Side-chain swaps in a minibinder against oxidized purine nucleoside triphosphate hydrolase

Target hydrolase sequence: MVANKLLTLVFVRKQFEILLGYKKRGFGMGKWNGFGGKVEKGETIVEAAVRELEEESGLIVSPDSLSNAALLKFEFVGNPQILEVHVFTTTEVTGEPIETSEMRPKWYNIDSIPFDKMWVDDKLWFPLLLSDKKFTGYFLFEGMDTILKQDFKEVAEI

Starting binder sequence, 66 residues: DDDDDDDESFENDRTQRAYQRMFRRFSMSQLKALLRILKSSNENSPNPSYAQLIFLIAREIKRRQQ

The two are predicted to dock like this:
């Protein structure tokens, strides 16, 4: 049994805006997303979320201001490893977003979110994220752009 | 059960309009797929958030069919 790969994903919010980053390299290059990455050995998930937000955007966040919004699992045809993505939101950060080697940040109004330039599953669960609901989901991908199976639901707690 | 737990009347109006604008940008197939998933989820575990989104998506589908 291959262990799940633990990842974080942080969305910084204002009332009617969301901060996204253009992924400049690596897995998901060319797409807009939240900020995150792998949980390293010896880190908690929240510690990784804080670290990755700073590394990718320059923004500083208190662990206490991160809300655990979702647990999403992704499987790709031909790869037995499940990506376990812990999704957080926050409205409280210090600093201004800066472009890094990994990401180019931009604020988007929630009615102008660039879903056509994002992972194809995002439009299915962003309405829940933007409503400050908690949810879980599973997505089976074939390649980068095709969902073969999808299942998600709102939950009271993660 | 209780359906007033997340209702801020003025903020709901602005949020509802933002969702309406968002769904106007989805394809018909995306709207129908999301509607199916939300209806299934609401049937299994009813909640007001799904009901609100279901209503807005169904309204946009109907608008396009006129």

The site on the target centers on a helical stretch bearing Lys123, Leu124, Pro127, Leu128, Leu130 and Ser131. Around it lie loop residues, including Phe16, Ile110, Asp111, Phe115 and Lys133, and a strand carrying Phe152 and Glu154. All structures and binding outcomes described here come from computational prediction, not measurement. Each design is made from the best binder so far, called the parent, and is compared with it.

(1) Glutamine in place of Arg25, in the binder's first helix, is predicted to destabilize the complex. The swap removes a positive charge, but neither this design nor the starting binder docks reliably, so no contact can explain the result.

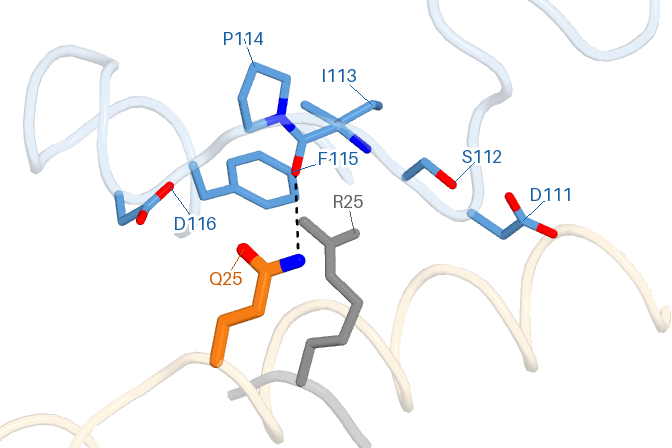
Glutamine in place of Arg25 near target residues Asp111 to Asp116, with the old side chain gray, the new one orange and the target's residues blue. In every panel, a dashed line is a polar contact in that particular model; a bond that most other predictions lack is treated as absent in the text.

(2) This design puts methionine in place of Leu34 in the second helix, with lysine in place of Tyr50 and proline in place of Leu53 in the third. It is predicted to bind worse. Its placement is uncertain, and although proline tends to break helices, no one swap can be blamed.

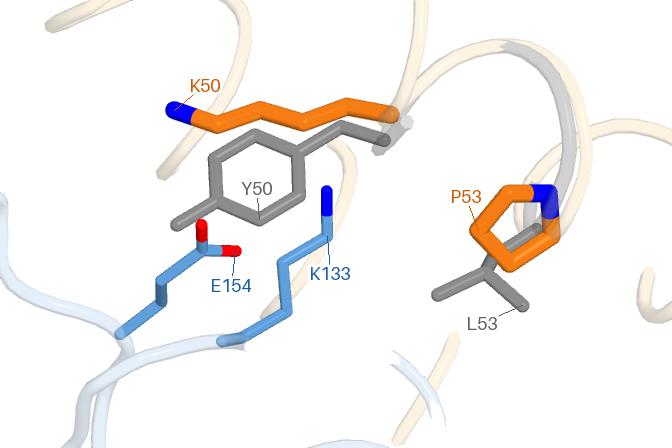
Lysine in place of Tyr50 and proline in place of Leu53, with target Lys133 and Glu154.

(3) Aspartate in place of Leu38 (second helix), glycine in place of Asn47 (a loop) and arginine in place of Ser49 (third helix) are together predicted to destabilize the complex. Trading leucine for a charge could disturb the binder's packing, but there is no dependable pose to check this against.

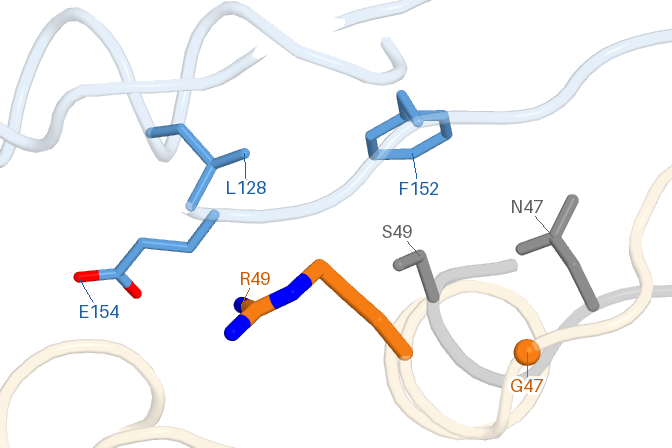
Arginine in place of Ser49 and glycine in place of Asn47, with target Leu128, Phe152 and Glu154.

(4) With glutamate in place of Arg21, reversing a charge on the first helix, the design is predicted to bind worse. Docking is too uncertain to show why.

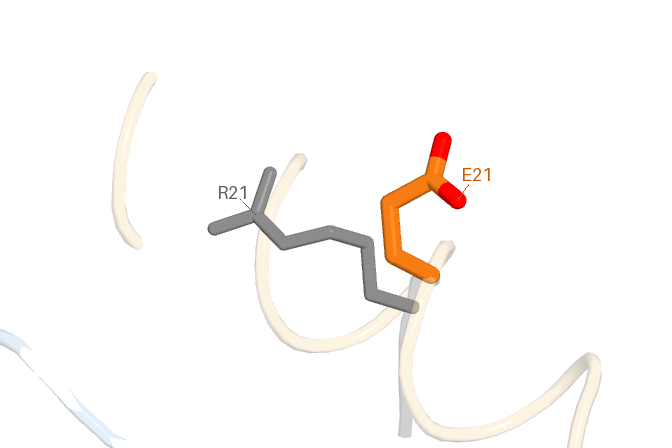
Glutamate in place of Arg21, with no target residue near enough to draw.

(5) Isoleucine in place of Leu53, in the third helix, is predicted to destabilize the complex. Isoleucine branches closer to the backbone and generally suits helices less well, which may matter, though no reliable contacts are available. The starting binder remains the parent.

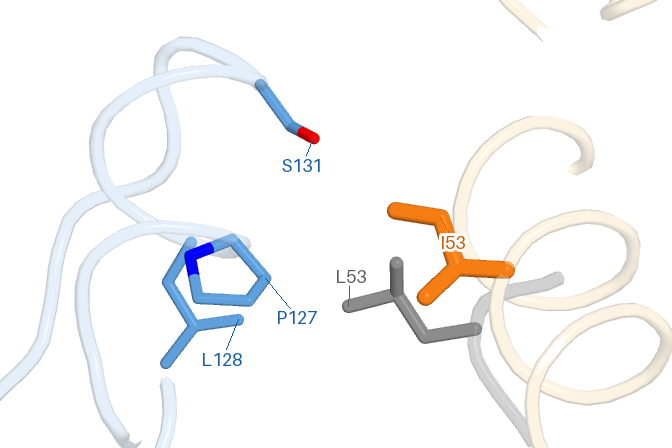
Isoleucine in place of Leu53, with target Pro127, Leu128 and Ser131.

(6) Phenylalanine in place of Tyr19, in the first helix, and tyrosine in place of Phe26, in the following loop, are predicted to stabilize the complex. The binder now takes a well-defined position. Phe19 rests on target Pro127 and Leu130, a nonpolar patch that plausibly suits a ring without a hydroxyl. Tyr26 lies against target Phe115 and Lys123 and hydrogen-bonds to the latter's backbone, which a phenylalanine side chain cannot do. The two effects are not separable, and both swaps are carried forward.

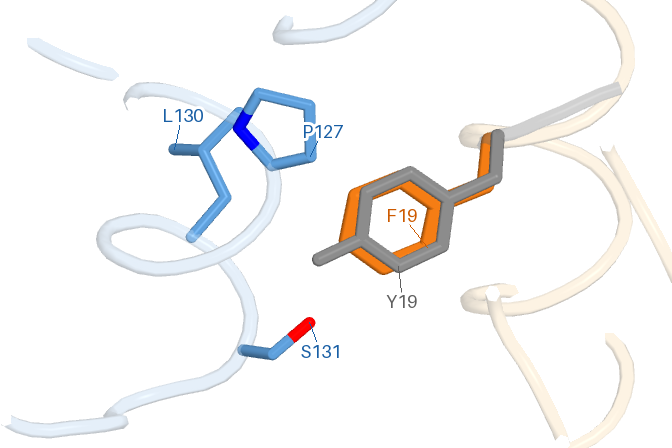
Phenylalanine in place of Tyr19, with target Pro127, Leu130 and Ser131.

(7) With glutamate in place of Gln30, in the second helix, the design is predicted to bind better. Glutamine already touches and hydrogen-bonds to target Lys123; glutamate keeps the packing and forms a salt bridge. The likely benefit is a complementary charge with almost no change of shape. This design becomes the parent.

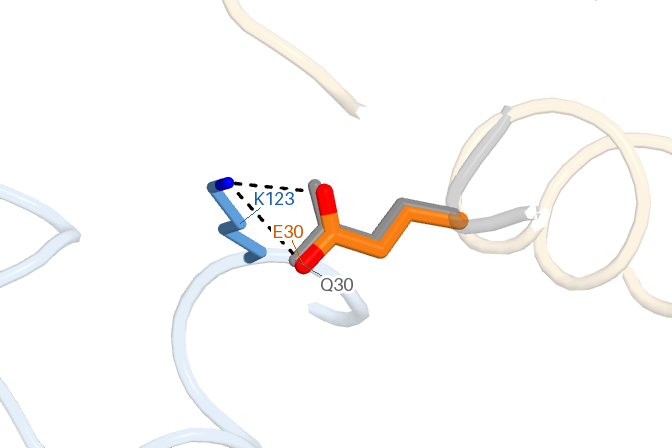
Glutamate in place of Gln30, with target Lys123.

(8) Histidine in place of Phe23 and tyrosine in place of Arg25, both in the first helix, join arginine in place of Tyr50 in the third. The design is predicted to bind far worse and no longer docks reliably. In the parent, Phe23 covers target Pro127, Arg25 hydrogen-bonds to the backbone of target Asp111 and Ile113, and Tyr50 meets target Leu128 and Glu154. Disturbing any of these could contribute.

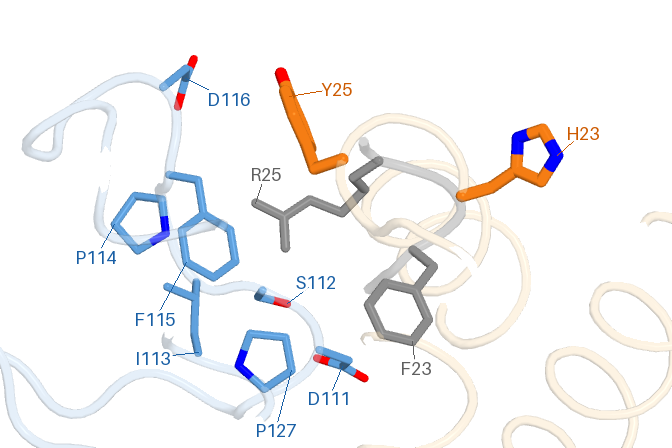
Tyrosine in place of Arg25 and histidine in place of Phe23, with target Asp111 to Asp116 and Pro127.

(9) Glutamine in place of Arg25, now on the current parent, is predicted to leave binding about the same. Arginine's contacts with target Asp111, Ser112 and Ile113 give way to a backbone hydrogen bond with target Lys123. Those arginine contacts therefore seem dispensable here. The parent is unchanged.

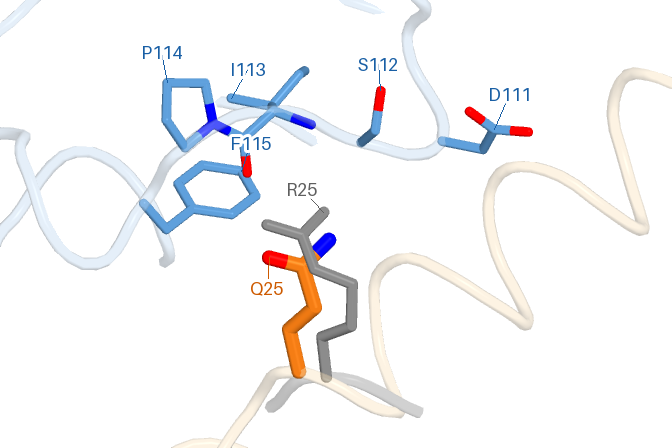
Glutamine in place of Arg25, with target Asp111 to Phe115.

(10) Alanine in place of Phe23 (first helix), with phenylalanine in place of Leu34 and leucine in place of Ser41 (second helix), is predicted to destabilize the complex severely. No reliable pose remains. Alanine removes the ring from target Pro127, while the larger residues may crowd the interface where Leu34 meets target Leu124 and Phe152 and Ser41 grazes the target strand. Their individual shares are unknown.

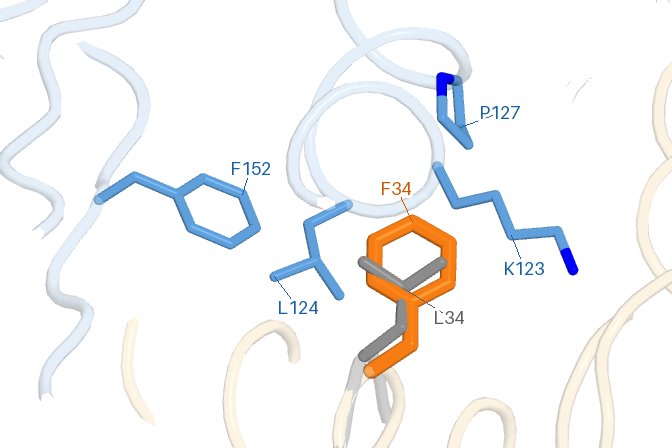
Phenylalanine in place of Leu34, overlaid on the parent's pose, with target Lys123, Leu124, Pro127 and Phe152.

(11) This design combines glutamine in place of Arg25, threonine in place of Ala33 (second helix) and arginine in place of Ser45 (a loop). It is predicted to bind better, and all three swaps are kept. Gln25 repeats its backbone bond to target Lys123, and Thr33 reaches target Leu124, where alanine only brushes Gln150. Ser45 has no lasting contact, whereas Arg45 forms a salt bridge with target Glu154, hydrogen-bonds to the Val155 backbone and lies against Ala156. Since Gln25 alone is neutral on the same parent, the gain probably involves one or both of the others.

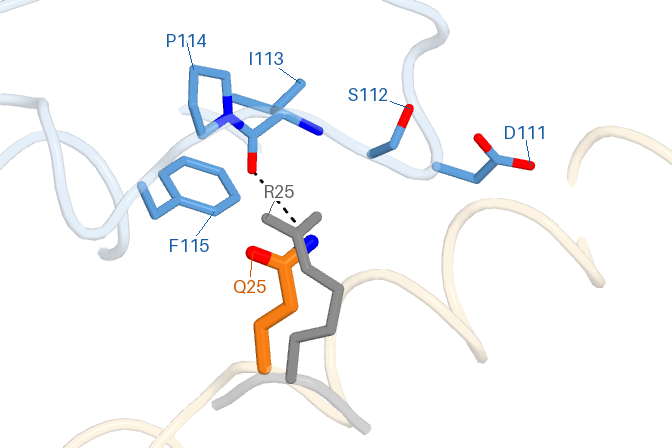
Glutamine in place of Arg25, with target residues Asp111 to Phe115.

(12) Lysine in place of Arg45 is predicted to destabilize the complex. The charge is preserved, yet the loop residue loses its hold on target Glu154, Val155 and Ala156, and new packing by binder Leu34 and Tyr50 does not compensate. Arginine's longer reach and broad, hydrogen-bonding guanidinium group appear to matter.

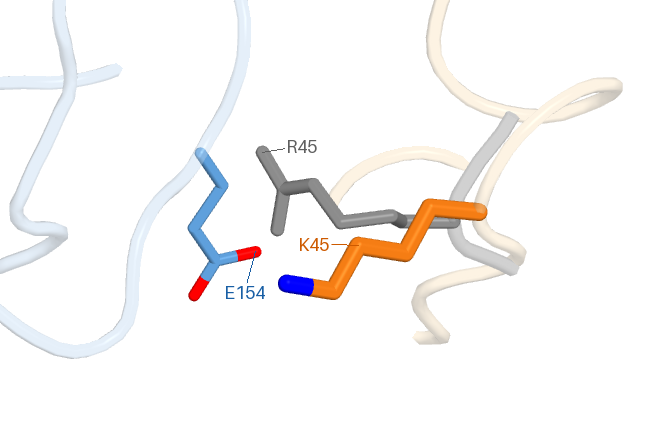
Lysine in place of Arg45, with target Glu154.

(13) With lysine in place of Leu53, the design is predicted to bind far worse. Leucine only skims target Pro127 and Ser131. Lysine gains a hydrogen bond to Ser131, but binder Arg45 loses its bond to target Val155, and binder Ser49 its bond to target Lys133. As isoleucine also fares worse here, leucine's particular shape may help position the third helix.

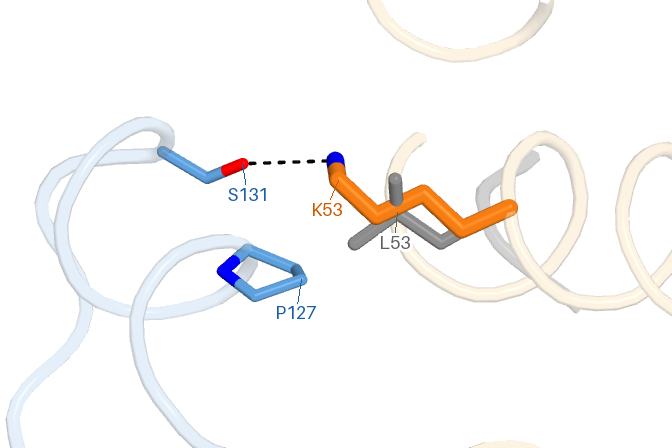
Lysine in place of Leu53, with target Pro127 and Ser131.

(14) The binder's N-terminal loop receives glycine in place of Asp4, aspartate in place of Ser9 and leucine in place of Glu11, while the third helix receives lysine in place of Ala58. The set is predicted to stabilize the complex and is carried forward. None of the old residues touches the target steadily. Now Asp9 forms a salt bridge with target Lys133 and Leu11 rests on target Ser131, although binder Met22 leaves target Leu130. Gly4 and Lys58 make no lasting contact, so the newly engaged loop is a plausible but unproven source of the gain.

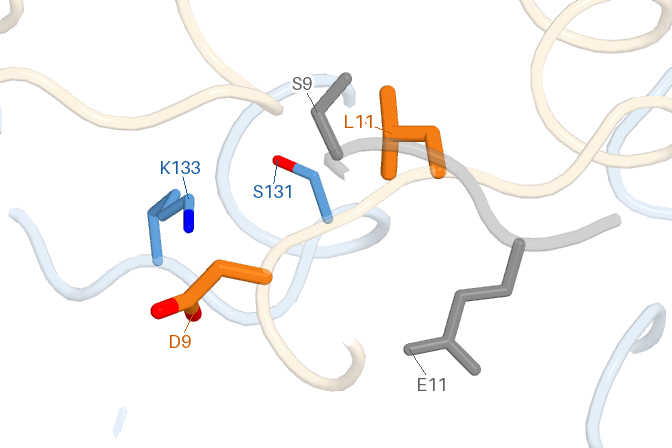
Aspartate in place of Ser9 and leucine in place of Glu11, with target Ser131 and Lys133.

(15) Tyrosine in place of Phe23, asparagine in place of Glu30, histidine in place of Leu38 and phenylalanine in place of Asn47 are together predicted to destabilize the complex greatly. Docking becomes unreliable. Asparagine removes the charge paired with target Lys123, and tyrosine adds a hydroxyl to the ring covering target Pro127. These are the likelier causes, since Leu38 and Asn47 make only glancing contacts with target Leu128 and Lys133, respectively.

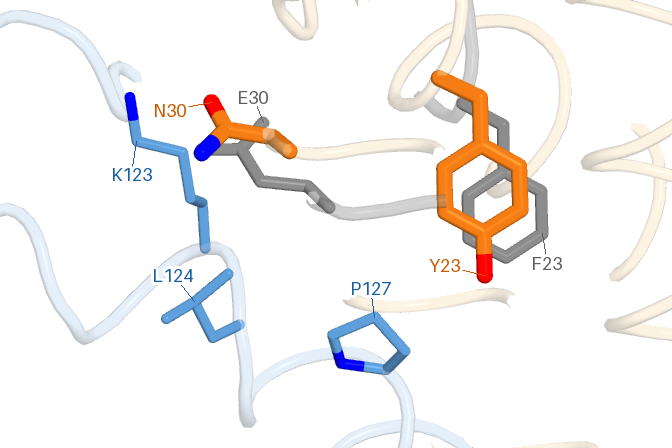
Asparagine in place of Glu30 and tyrosine in place of Phe23, with target Lys123, Leu124 and Pro127.

(16) Leucine in place of Ala18 (first helix), with tyrosine in place of Arg45 and aspartate in place of Asn47 (both in a loop), gives a design predicted to bind worse. Leu18 adds target Phe16 to alanine's contacts with Ile110 and Asp111, and binder Met22 packs more widely. However, Asp47 pairs with target Lys133 while binder Asp9 lets go of it, and Tyr45 hardly reaches target Glu154. Losing the Arg45 salt bridge may again outweigh gains elsewhere.

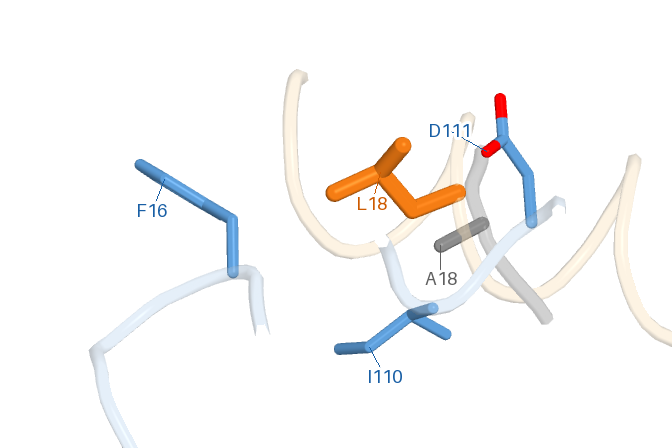
Leucine in place of Ala18, with target Phe16, Ile110 and Asp111.

(17) Phenylalanine in place of Tyr50, in the third helix, is predicted to stabilize the complex, and the swap is kept. The ring still lies against target Lys133 and Glu154, but the hydrogen bond to Glu154 disappears. The contacts alone do not explain the gain; perhaps that bond does not repay the cost of taking a hydroxyl out of water.

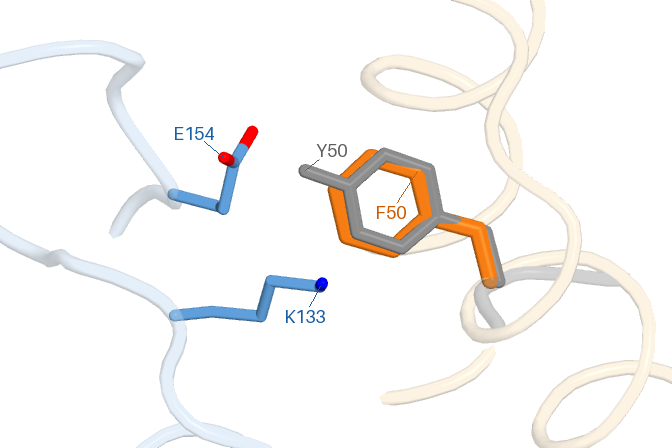
Phenylalanine in place of Tyr50, with target Lys133 and Glu154.

Design 17 is the best overall. It docks with confidence and is predicted to bind far better than the starting binder.

Final binder sequence: DDDGDDDEDFLNDRTQRAFQRMFRQYSMSELKTLLRILKSSNENRPNPSFAQLIFLIKREIKRRQQ

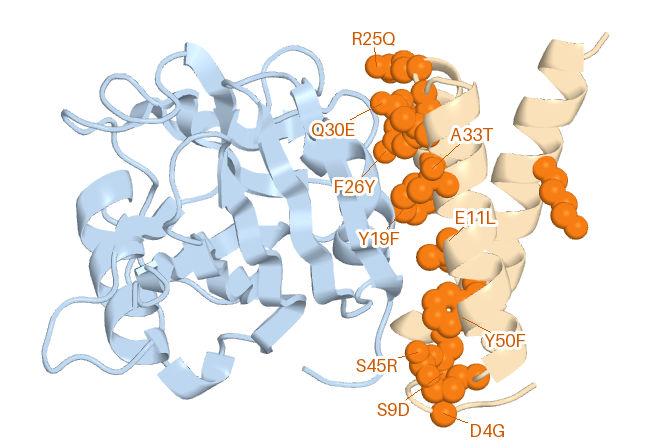
The final complex, with the target pale blue, the binder pale orange and side chains that differ from the start as orange spheres.

For this target, the predictions favor aromatic and aliphatic packing flanked by charge pairs. Binder Phe19 and Phe23 cover target Pro127, with Phe19 extending to Leu130. Leu34 also meets Pro127, Ile37 meets Phe152, and Tyr26 lies on Phe115 while bonding to the Lys123 backbone. Single swaps support glutamate at binder position 30 for target Lys123, arginine at 45 for Glu154, phenylalanine at 50 against Lys133 and Glu154, and leucine at 53. Arg21 pairs with target Asp111 in the final model, which suggests keeping it positive, while position 25 accepts arginine or glutamine once the binder docks.

The predictions disfavor lysine at 45, lysine or isoleucine at 53, and glutamate at 21. Every design that replaces Phe23 is predicted to bind far worse, though each also carries other swaps. An added hydrogen bond is no guarantee of better predicted binding, especially when established contacts are lost with it.